The target was a DUF4116 domain-containing protein from Chlamydiia.

Target sequence: MVLAAVQQNGLALQYAGEDFKNDKEVVLAAVQQQGCSLQYASQALRNDRKVVMAAAKQNGMALRYASEQLQKDKEFLKLCNK

Starting nanobody, numbered sequentially along the chain: QVQLQESGGGLVQPGGSLRLSCAASGSISSLDDMGWYRQAPGKQREQVATIILYGFTFYADSVKGRFTISRDNAKNTVYLQMNSLKPEDTAVYYCNAYRRISGLKGYDSWGQGTQVTVSS

The two are predicted to dock like this:
């Protein structure tokens, strides 16, 4: 199951089908294990505040893969930094 | 091209402090992310501290509360104040500048590194 694979290694998300890269539960599990897995999430989920915050709290570098909109959102970034 | 030059490394006792500096030259922009990574022998390079757009900072959990990153845009210099140093902080510290290109890609520029050794 894709969920079990990304729970064990979040970077496995890169090999998942596109439906799974757009599946919030799967992507949350992936980025909680490895924040930089955010780069493999769908465009929509890279703009999802909960997904991106989970990724950034695991690894601040993951913010490089967030949508441009979230990277411009000062209040969101402040929340990620705390 | 961006050139990065680190300084301030050295040998320090546990509990001590060091301040690393990284001067950037060339095509550096105030919009680039800048930060510090470190690599101990036999380990992967890991993120330590990064300053991104609007001056927000991110730290590895292992250094939160002990390390402070800051940036002087007028001098194109980023600093890492390292307090309460521990032997596990021993590593080569690399300055990084990251420029986002488009989509999922950007490019990194790296310094040559400066050795920090924390030993009793």

All structures and effects reported here were predicted by a structural model and, though plausible, have not been checked by measurement.

The first candidate carried Arg100Trp in the nanobody's CDR3. The starting design could not be placed reliably on the target, so Arg100 had no known partners. The change was predicted to be harmful. The candidate had no dependable placement either, leaving no contacts to explain the result.

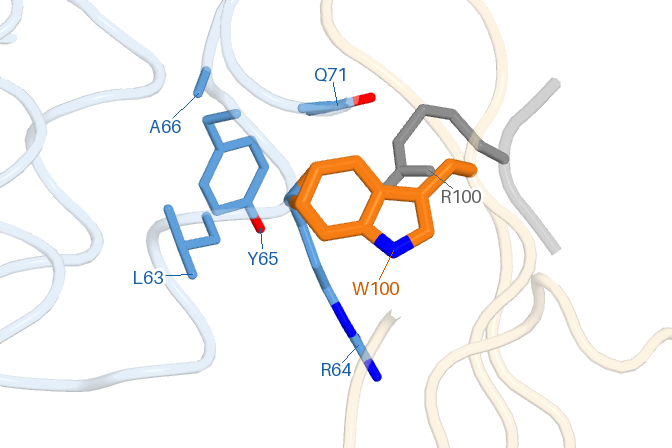
Arg100Trp near target Leu63, Arg64, Tyr65 and Gln71, with the old side chain gray, the new one orange and target residues blue. Only one of the repeated predictions is pictured each time, with dashes for its possible hydrogen bonds; the description keeps to bonds found in a majority of the models.

Phe56Leu replaced an aromatic CDR2 residue whose contacts were likewise undefined. Predicted affinity was about the same, and the starting design remained the parent sequence. With leucine, the model still did not settle on a binding position.

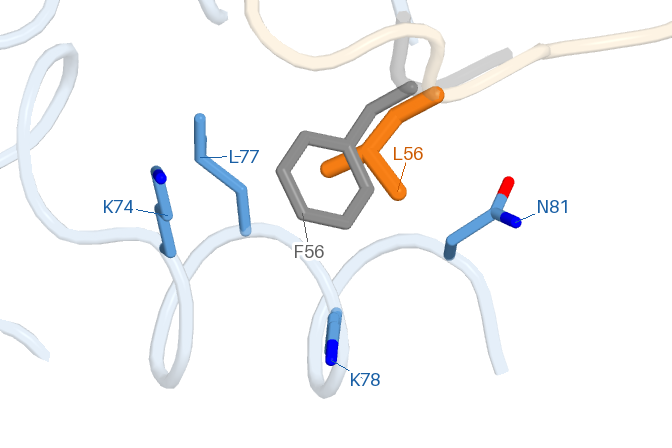
Phe56Leu beside target Lys74, Leu77, Lys78 and Asn81.

Thr57Ala trimmed the neighbouring CDR2 residue, which also had no assignable partner. The change was predicted to be harmless, but it brought no gain and was not kept. How the nanobody sat on the target remained uncertain.

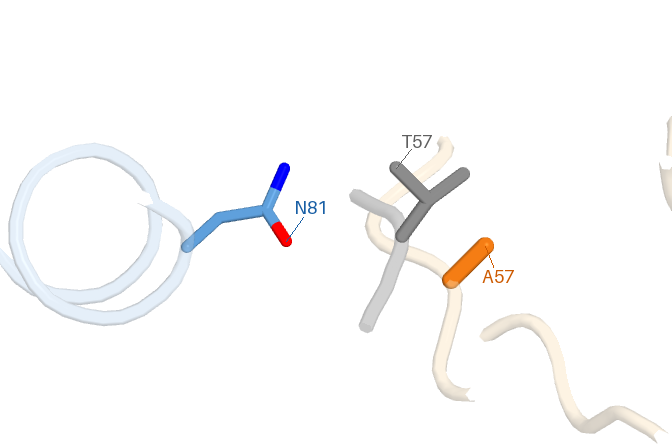
Thr57Ala shown with target Asn81.

Arg100Ser put a small polar side chain in place of the CDR3 arginine, still without defined contacts. The modelled interaction got weaker. Both a bulky and a small uncharged replacement had now fared worse, perhaps reflecting a preference for a long, positive side chain, though there was no trustworthy complex to support this.

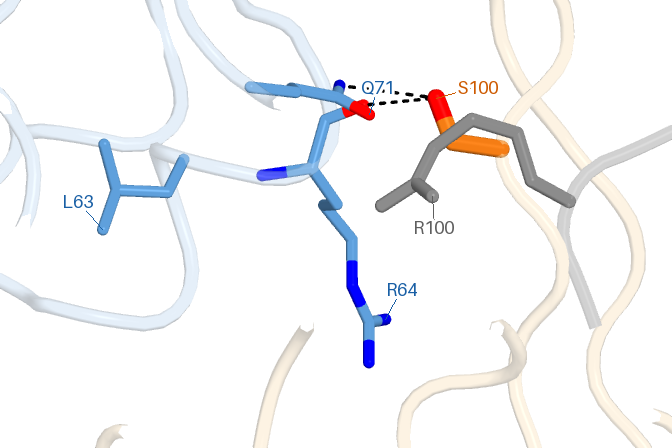
Arg100Ser near target Leu63, Arg64 and Gln71.

Phe56Ile exchanged the CDR2 phenylalanine, its partners still unknown, for a beta-branched residue. Predicted affinity was higher, and this candidate became the parent sequence. The nanobody now took a definite position, with Ile56 against target Leu77, Lys78 and Asn81. Leucine is similarly hydrophobic and had not done this, so side-chain shape probably mattered.

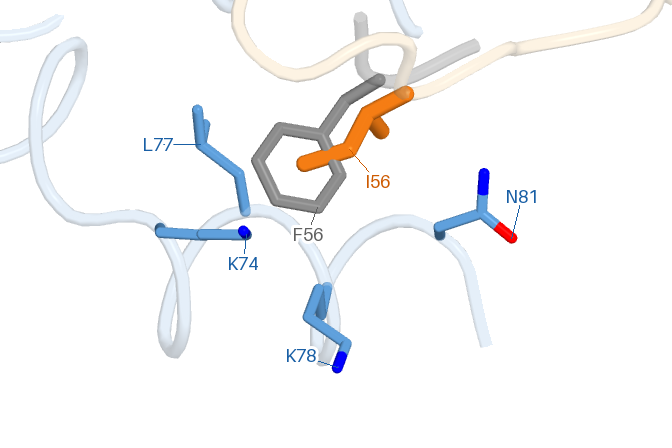
Phe56Ile among target Lys74, Leu77, Lys78 and Asn81.

Next came Phe58Val in CDR2, where the ring had rested on target Gly60, Leu63 and Asn81. The modelled interaction got much stronger, and the change was carried forward. Val58 lay against target Gly60 and Met61. Binder Asp33 gained a salt bridge to target Arg64, while binder Thr50 and Leu53 reached target Met61 and Leu63, respectively. Binder Tyr37 left target Met61 and Arg64, and binder Ile52 left target Leu77. A helical glycine leaves the backbone exposed, and the smaller valine probably let the nanobody seat more snugly over it.

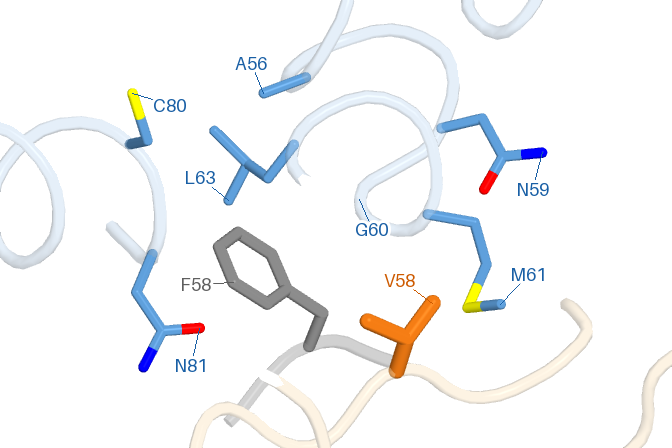
Phe58Val with target Gly60, Met61, Leu63 and Asn81.

Ile52Phe enlarged a CDR2 residue that only grazed target Gly60, Met61, Leu63 and Arg64. It was predicted to be damaging. Phe52 did press against target Leu63 and Arg64, binder Tyr54 reached target Gln71 and Lys72, and binder Asn96 hydrogen-bonded to target Arg64. However, binder Leu53 came away from target Leu63, Gln71 and Leu77, suggesting that the ring made room for itself at its neighbour's expense.

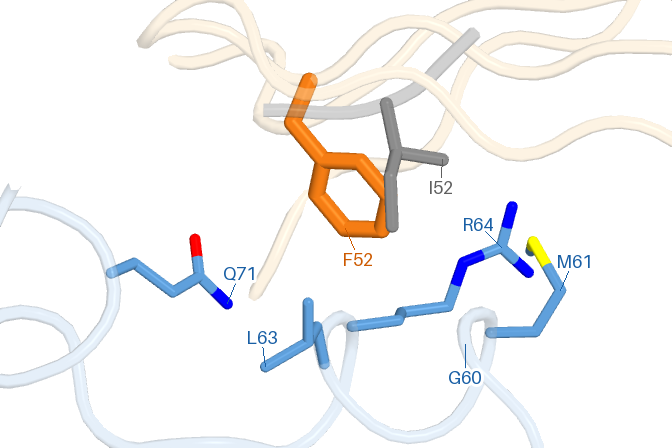
Ile52Phe beside target Gly60, Met61, Leu63 and Arg64.

Tyr54Pro removed a CDR2 ring that leaned on target Lys74. Predicted affinity was lower. Proline made no lasting contact, and binder Leu53 lost target Leu63, although binder Ile52 gained target Met61. Losing the aromatic surface, constraining the loop backbone, or both could have been responsible.

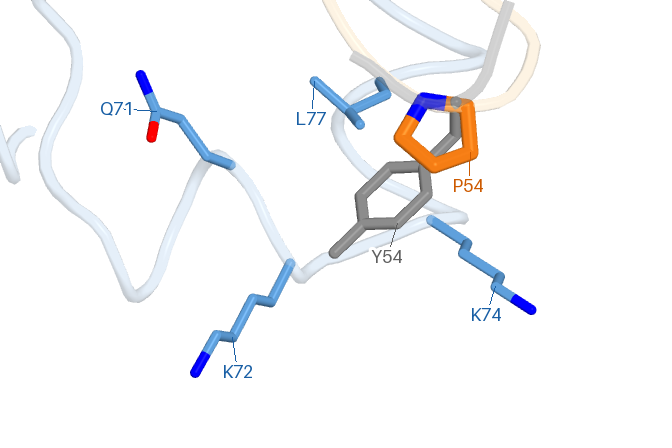
Tyr54Pro near target Gln71, Lys72, Lys74 and Leu77.

Asp33Glu + Ile52Phe + Ser102Asp altered each of the CDRs. In the parent sequence, Asp33 formed the salt bridge with target Arg64, Ile52 brushed the same helix, and Ser102 had no consistent partner. The combination was predicted to be harmful. Glu33 kept the bridge, Phe52 met target Leu63 and Arg64, and Asp102 stayed unengaged. Binder Leu53 lost the same packing as with Ile52Phe alone, which suggested a similar crowding problem.

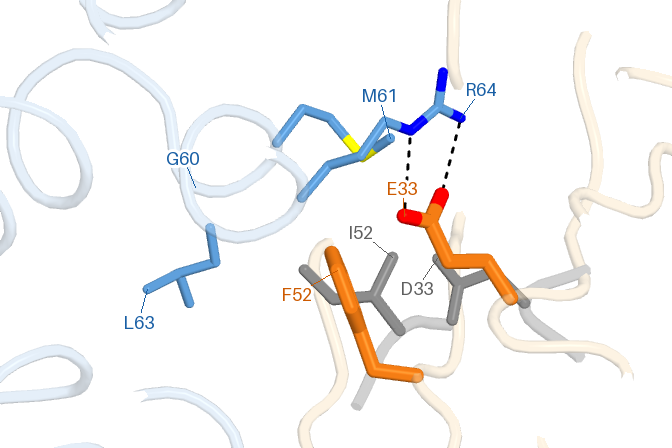
Ile52Phe and Asp33Glu with target Gly60, Met61, Leu63 and Arg64.

Asp33Glu was then made alone, lengthening the CDR1 partner of target Arg64 by a methylene group. Predicted affinity was far lower. The salt bridge survived, but binder Gln47 and Thr50 left target Met61 and binder Leu53 left target Leu63. New contacts from binder Tyr37, Ile52 and Tyr54 did not compensate. The longer acid apparently kept its charge pairing by displacing the surrounding interface. The penalty exceeded that of the preceding combination, so these effects did not simply add.

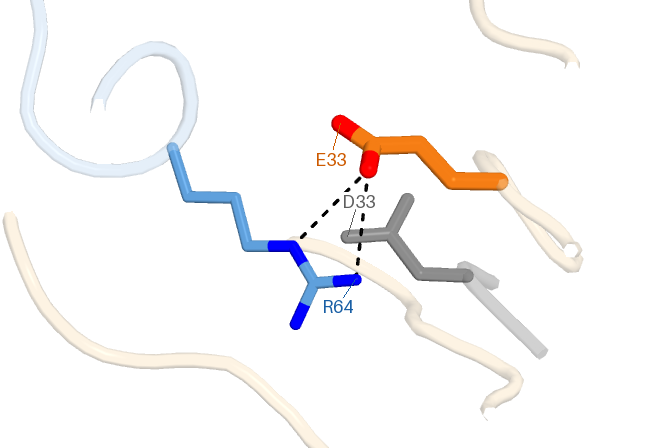
Asp33Glu facing target Arg64.

Arg100Lys changed a CDR3 residue that now rested on and hydrogen-bonded to target Gln71, close to the like charge of target Arg64. The swap was predicted to be tolerated, and the parent sequence stayed as it was. Lys100 kept the hydrogen bond, and binder Ile52 gained target Met61. This fitted the earlier suggestion that a long, positive side chain suited the position.

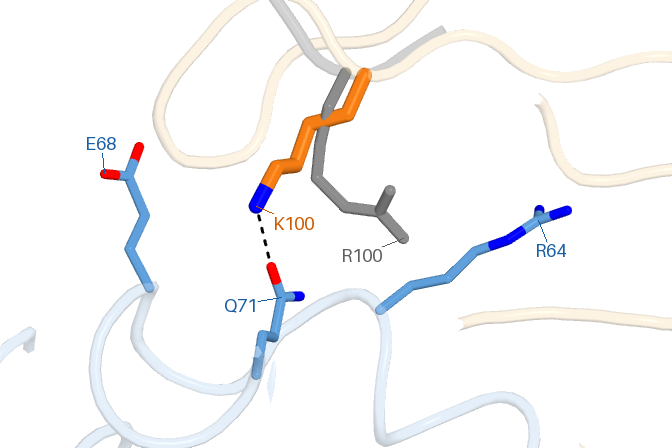
Arg100Lys near target Arg64, Glu68 and Gln71.

The next candidate was Leu53Asn + Ile56Phe + Ile101Arg. Leu53 had lain against target Leu63, Gln71 and Leu77, Ile56 against target Leu77 and Asn81, and Ile101 in CDR3 had no regular contact. The modelled interaction got much weaker. Asn53 only skimmed target Gln71, Phe56 added target Leu63, and Arg101 found no partner. Binder Ile52 and Tyr54 gained contacts, but binder Arg100 lost its hydrogen bond to target Gln71 and binder Leu104 left target Gln39 and Arg46. A short polar residue seemed a poor substitute for leucine's packing, though no change was isolated.

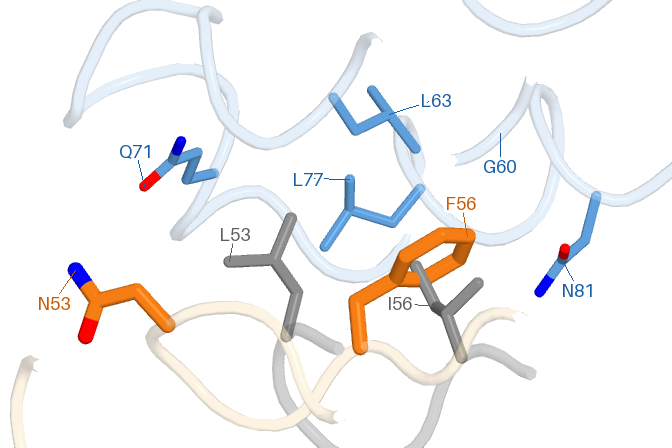
Ile56Phe and Leu53Asn among target Leu63, Gln71, Leu77 and Asn81.

Asp33Glu + Tyr98Gln + Ile101Arg changed both the acid paired with target Arg64 and the CDR3 ring lying against it, along with the unengaged Ile101. The set was predicted to be severely damaging. The nanobody could no longer be placed with confidence. Asp33Glu had been very costly alone, and disturbing another partner of the same arginine may have compounded the problem.

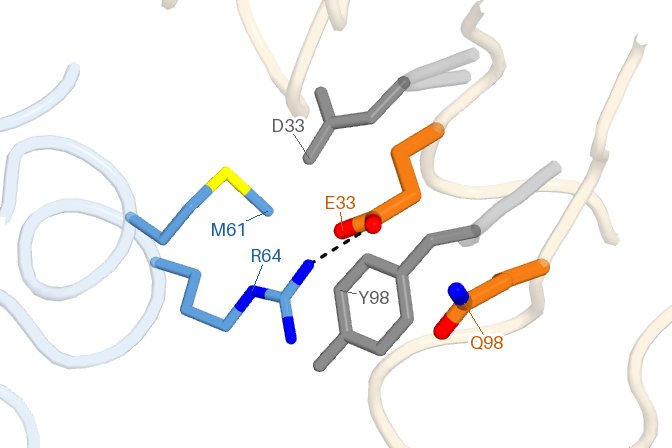
Asp33Glu and Tyr98Gln beside target Met61 and Arg64.

Leu53Arg + Ile56Phe + Leu104Asp followed. Leu53 had touched target Leu63, Gln71 and Leu77; Ile56, target Leu77 and Asn81; and Leu104 in CDR3, target Gln39, Arg46 and Tyr65. Together the changes were predicted to be advantageous, and all entered the parent sequence.

Arg53 lay along target Glu68 and Gln71, hydrogen-bonding to the latter. Phe56 covered target Leu63, Leu77 and Asn81, and Asp104 touched only target Arg46. Binder Ile52 settled on target Leu63 and Arg64 and binder Tyr54 hydrogen-bonded to target Glu68, while binder Arg100 lost its bond to target Gln71. Each new charge sat by an opposite one, which may have helped even without a salt bridge. Phe56 and the Ile52 and Tyr54 gains had also appeared in the unfavourable Asn53 candidate, so they did not guarantee improvement, and no single change could be credited.

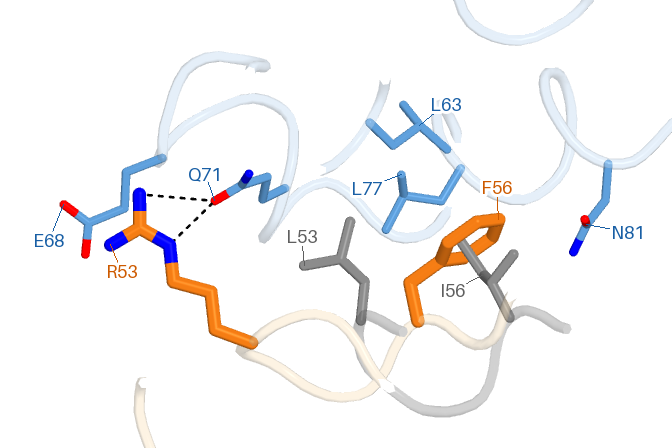
Ile56Phe and Leu53Arg with target Leu63, Glu68, Gln71, Leu77 and Asn81.

Ile52Phe was tried on this parent sequence, where isoleucine already sat against target Leu63 and Arg64. The modelled interaction got weaker. Phe52 kept those partners, and CDR3 gained polar contacts, including a salt bridge from binder Asp108 to target Arg64. Yet binder Arg53 lost target Gln71, and binder Asp33 no longer packed against target Arg64. Again the ring appeared to dislodge its neighbour at position 53.

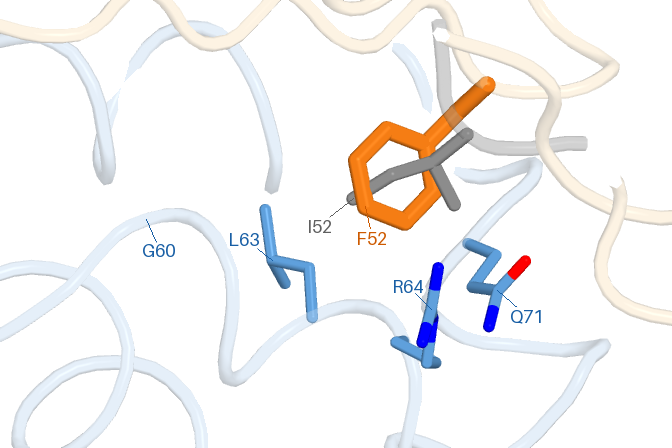
Ile52Phe near target Gly60, Leu63, Arg64 and Gln71.

Ser102Asp added a negative charge at a CDR3 position with no persistent target contact. Predicted affinity was essentially unchanged, and serine was retained. Asp102 found no partner either, which probably explained why the charge made so little difference.

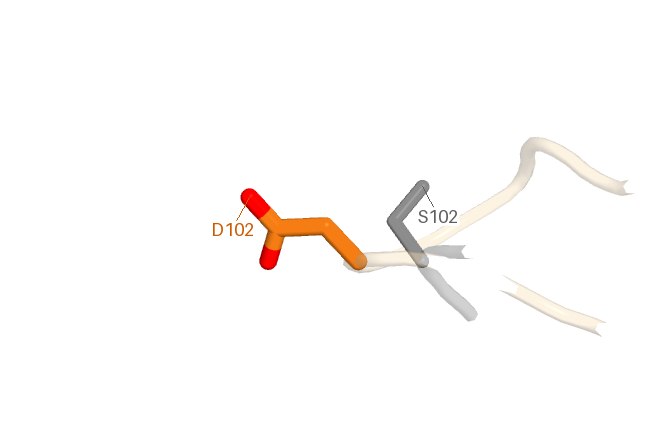
Ser102Asp, with no target residue near enough to be drawn.

Tyr98Gln, now alone, replaced the CDR3 ring that lay against target Arg64. It was predicted to be very harmful. Gln98 hydrogen-bonded to that arginine, but binder Asp33 lost its salt bridge to it and binder Arg100 lost a hydrogen bond to its backbone. Aromatic rings pack well against arginine, and the tyrosine had probably held this one in position for its other partners.

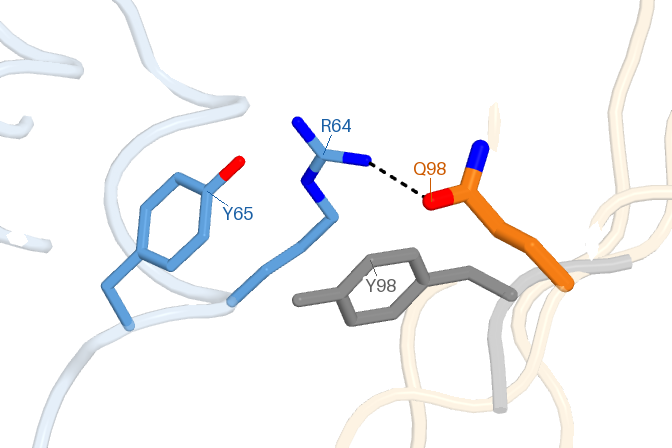
Tyr98Gln beside target Arg64 and Tyr65.

Val58Phe restored the starting residue where valine rested on target Gly60 and Met61. Predicted affinity was much lower. Phe58 reached target Gly60, Leu63, Cys80 and Asn81, and the nanobody shifted. Binder Ile52 moved from target Leu63 to Leu77, binder Tyr54 gained target Lys72 and Lys74, and the salt bridge from binder Asp33 to target Arg64 broke. This supported the inference that bulk at position 58 pushed the nanobody out of its preferred seat.

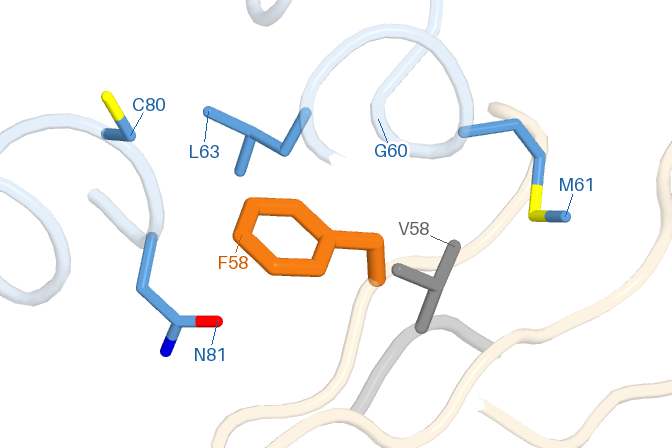
Val58Phe among target Gly60, Met61, Leu63, Cys80 and Asn81.

Arg53Asn + Tyr98Gln + Ser102Asp replaced the arginine lying along target Glu68 and Gln71, the tyrosine against target Arg64, and the unengaged serine. The modelled interaction got far weaker. Asn53 touched only target Gln71, without the hydrogen bond. Gln98 hydrogen-bonded to target Arg64 and Asp102 to the backbone of target Glu68, while binder Asp33 lost its packing against target Arg64. Tyr98Gln could have accounted for much of the loss, given its effect alone, and the shorter residue at position 53 may have contributed.

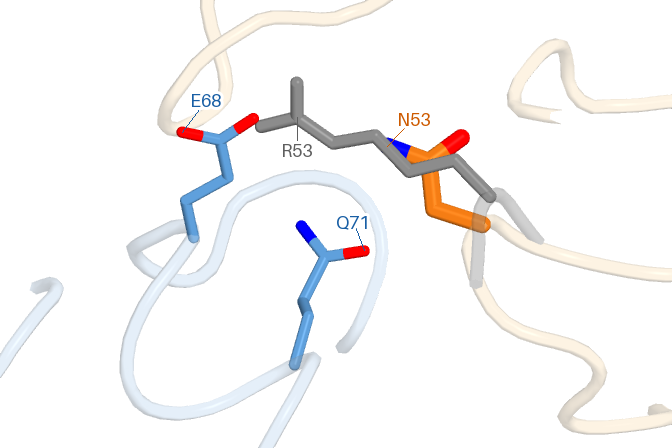
Arg53Asn facing target Glu68 and Gln71.

The best design overall was the last parent sequence, which differed from the start by Leu53Arg + Phe58Val + Leu104Asp, position 56 having returned to phenylalanine. Its predicted affinity was far higher than the starting design's, and its interface was modelled with moderate confidence.

Final nanobody: QVQLQESGGGLVQPGGSLRLSCAASGSISSLDDMGWYRQAPGKQREQVATIIRYGFTVYADSVKGRFTISRDNAKNTVYLQMNSLKPEDTAVYYCNAYRRISGDKGYDSWGQGTQVTVSS

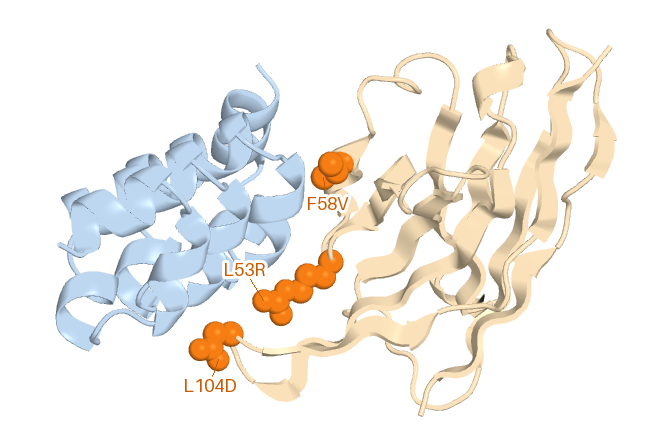
The whole final complex, with the target pale blue, the binder pale orange and the side chains that differ from the start as orange spheres.

The predictions favoured a binder organised around target Arg64, with a short acid at binder position 33 for the salt bridge, a tyrosine ring at 98 alongside it, and a long, positive residue at 100, where arginine bonded to the target backbone. Target Gly60 and Met61 were best met by a compact hydrophobic residue at binder position 58, with binder Gln47 and Thr50 also covering the methionine. Binder Ile52 and Phe56 supplied nonpolar surface for target Leu63 and Leu77, although the choice between isoleucine and phenylalanine at 56 was never isolated in the final setting. Target Glu68 and Gln71 suited the reach and hydrogen bonding of binder Arg53 and Tyr54, and binder Asp104 lay by target Arg46, with the changes at 53 and 104 supported only as part of a combination.

The predictions disfavoured phenylalanine at binder positions 52 and 58, a longer acid at 33, proline at 54, glutamine at 98 and, less certainly, asparagine at 53 or uncharged residues at 100. An acid at 102 offered nothing by itself. Added contacts were generally predicted not to pay when they unsettled the arrangement around target Arg64 or pulled binder residue 53 off the target.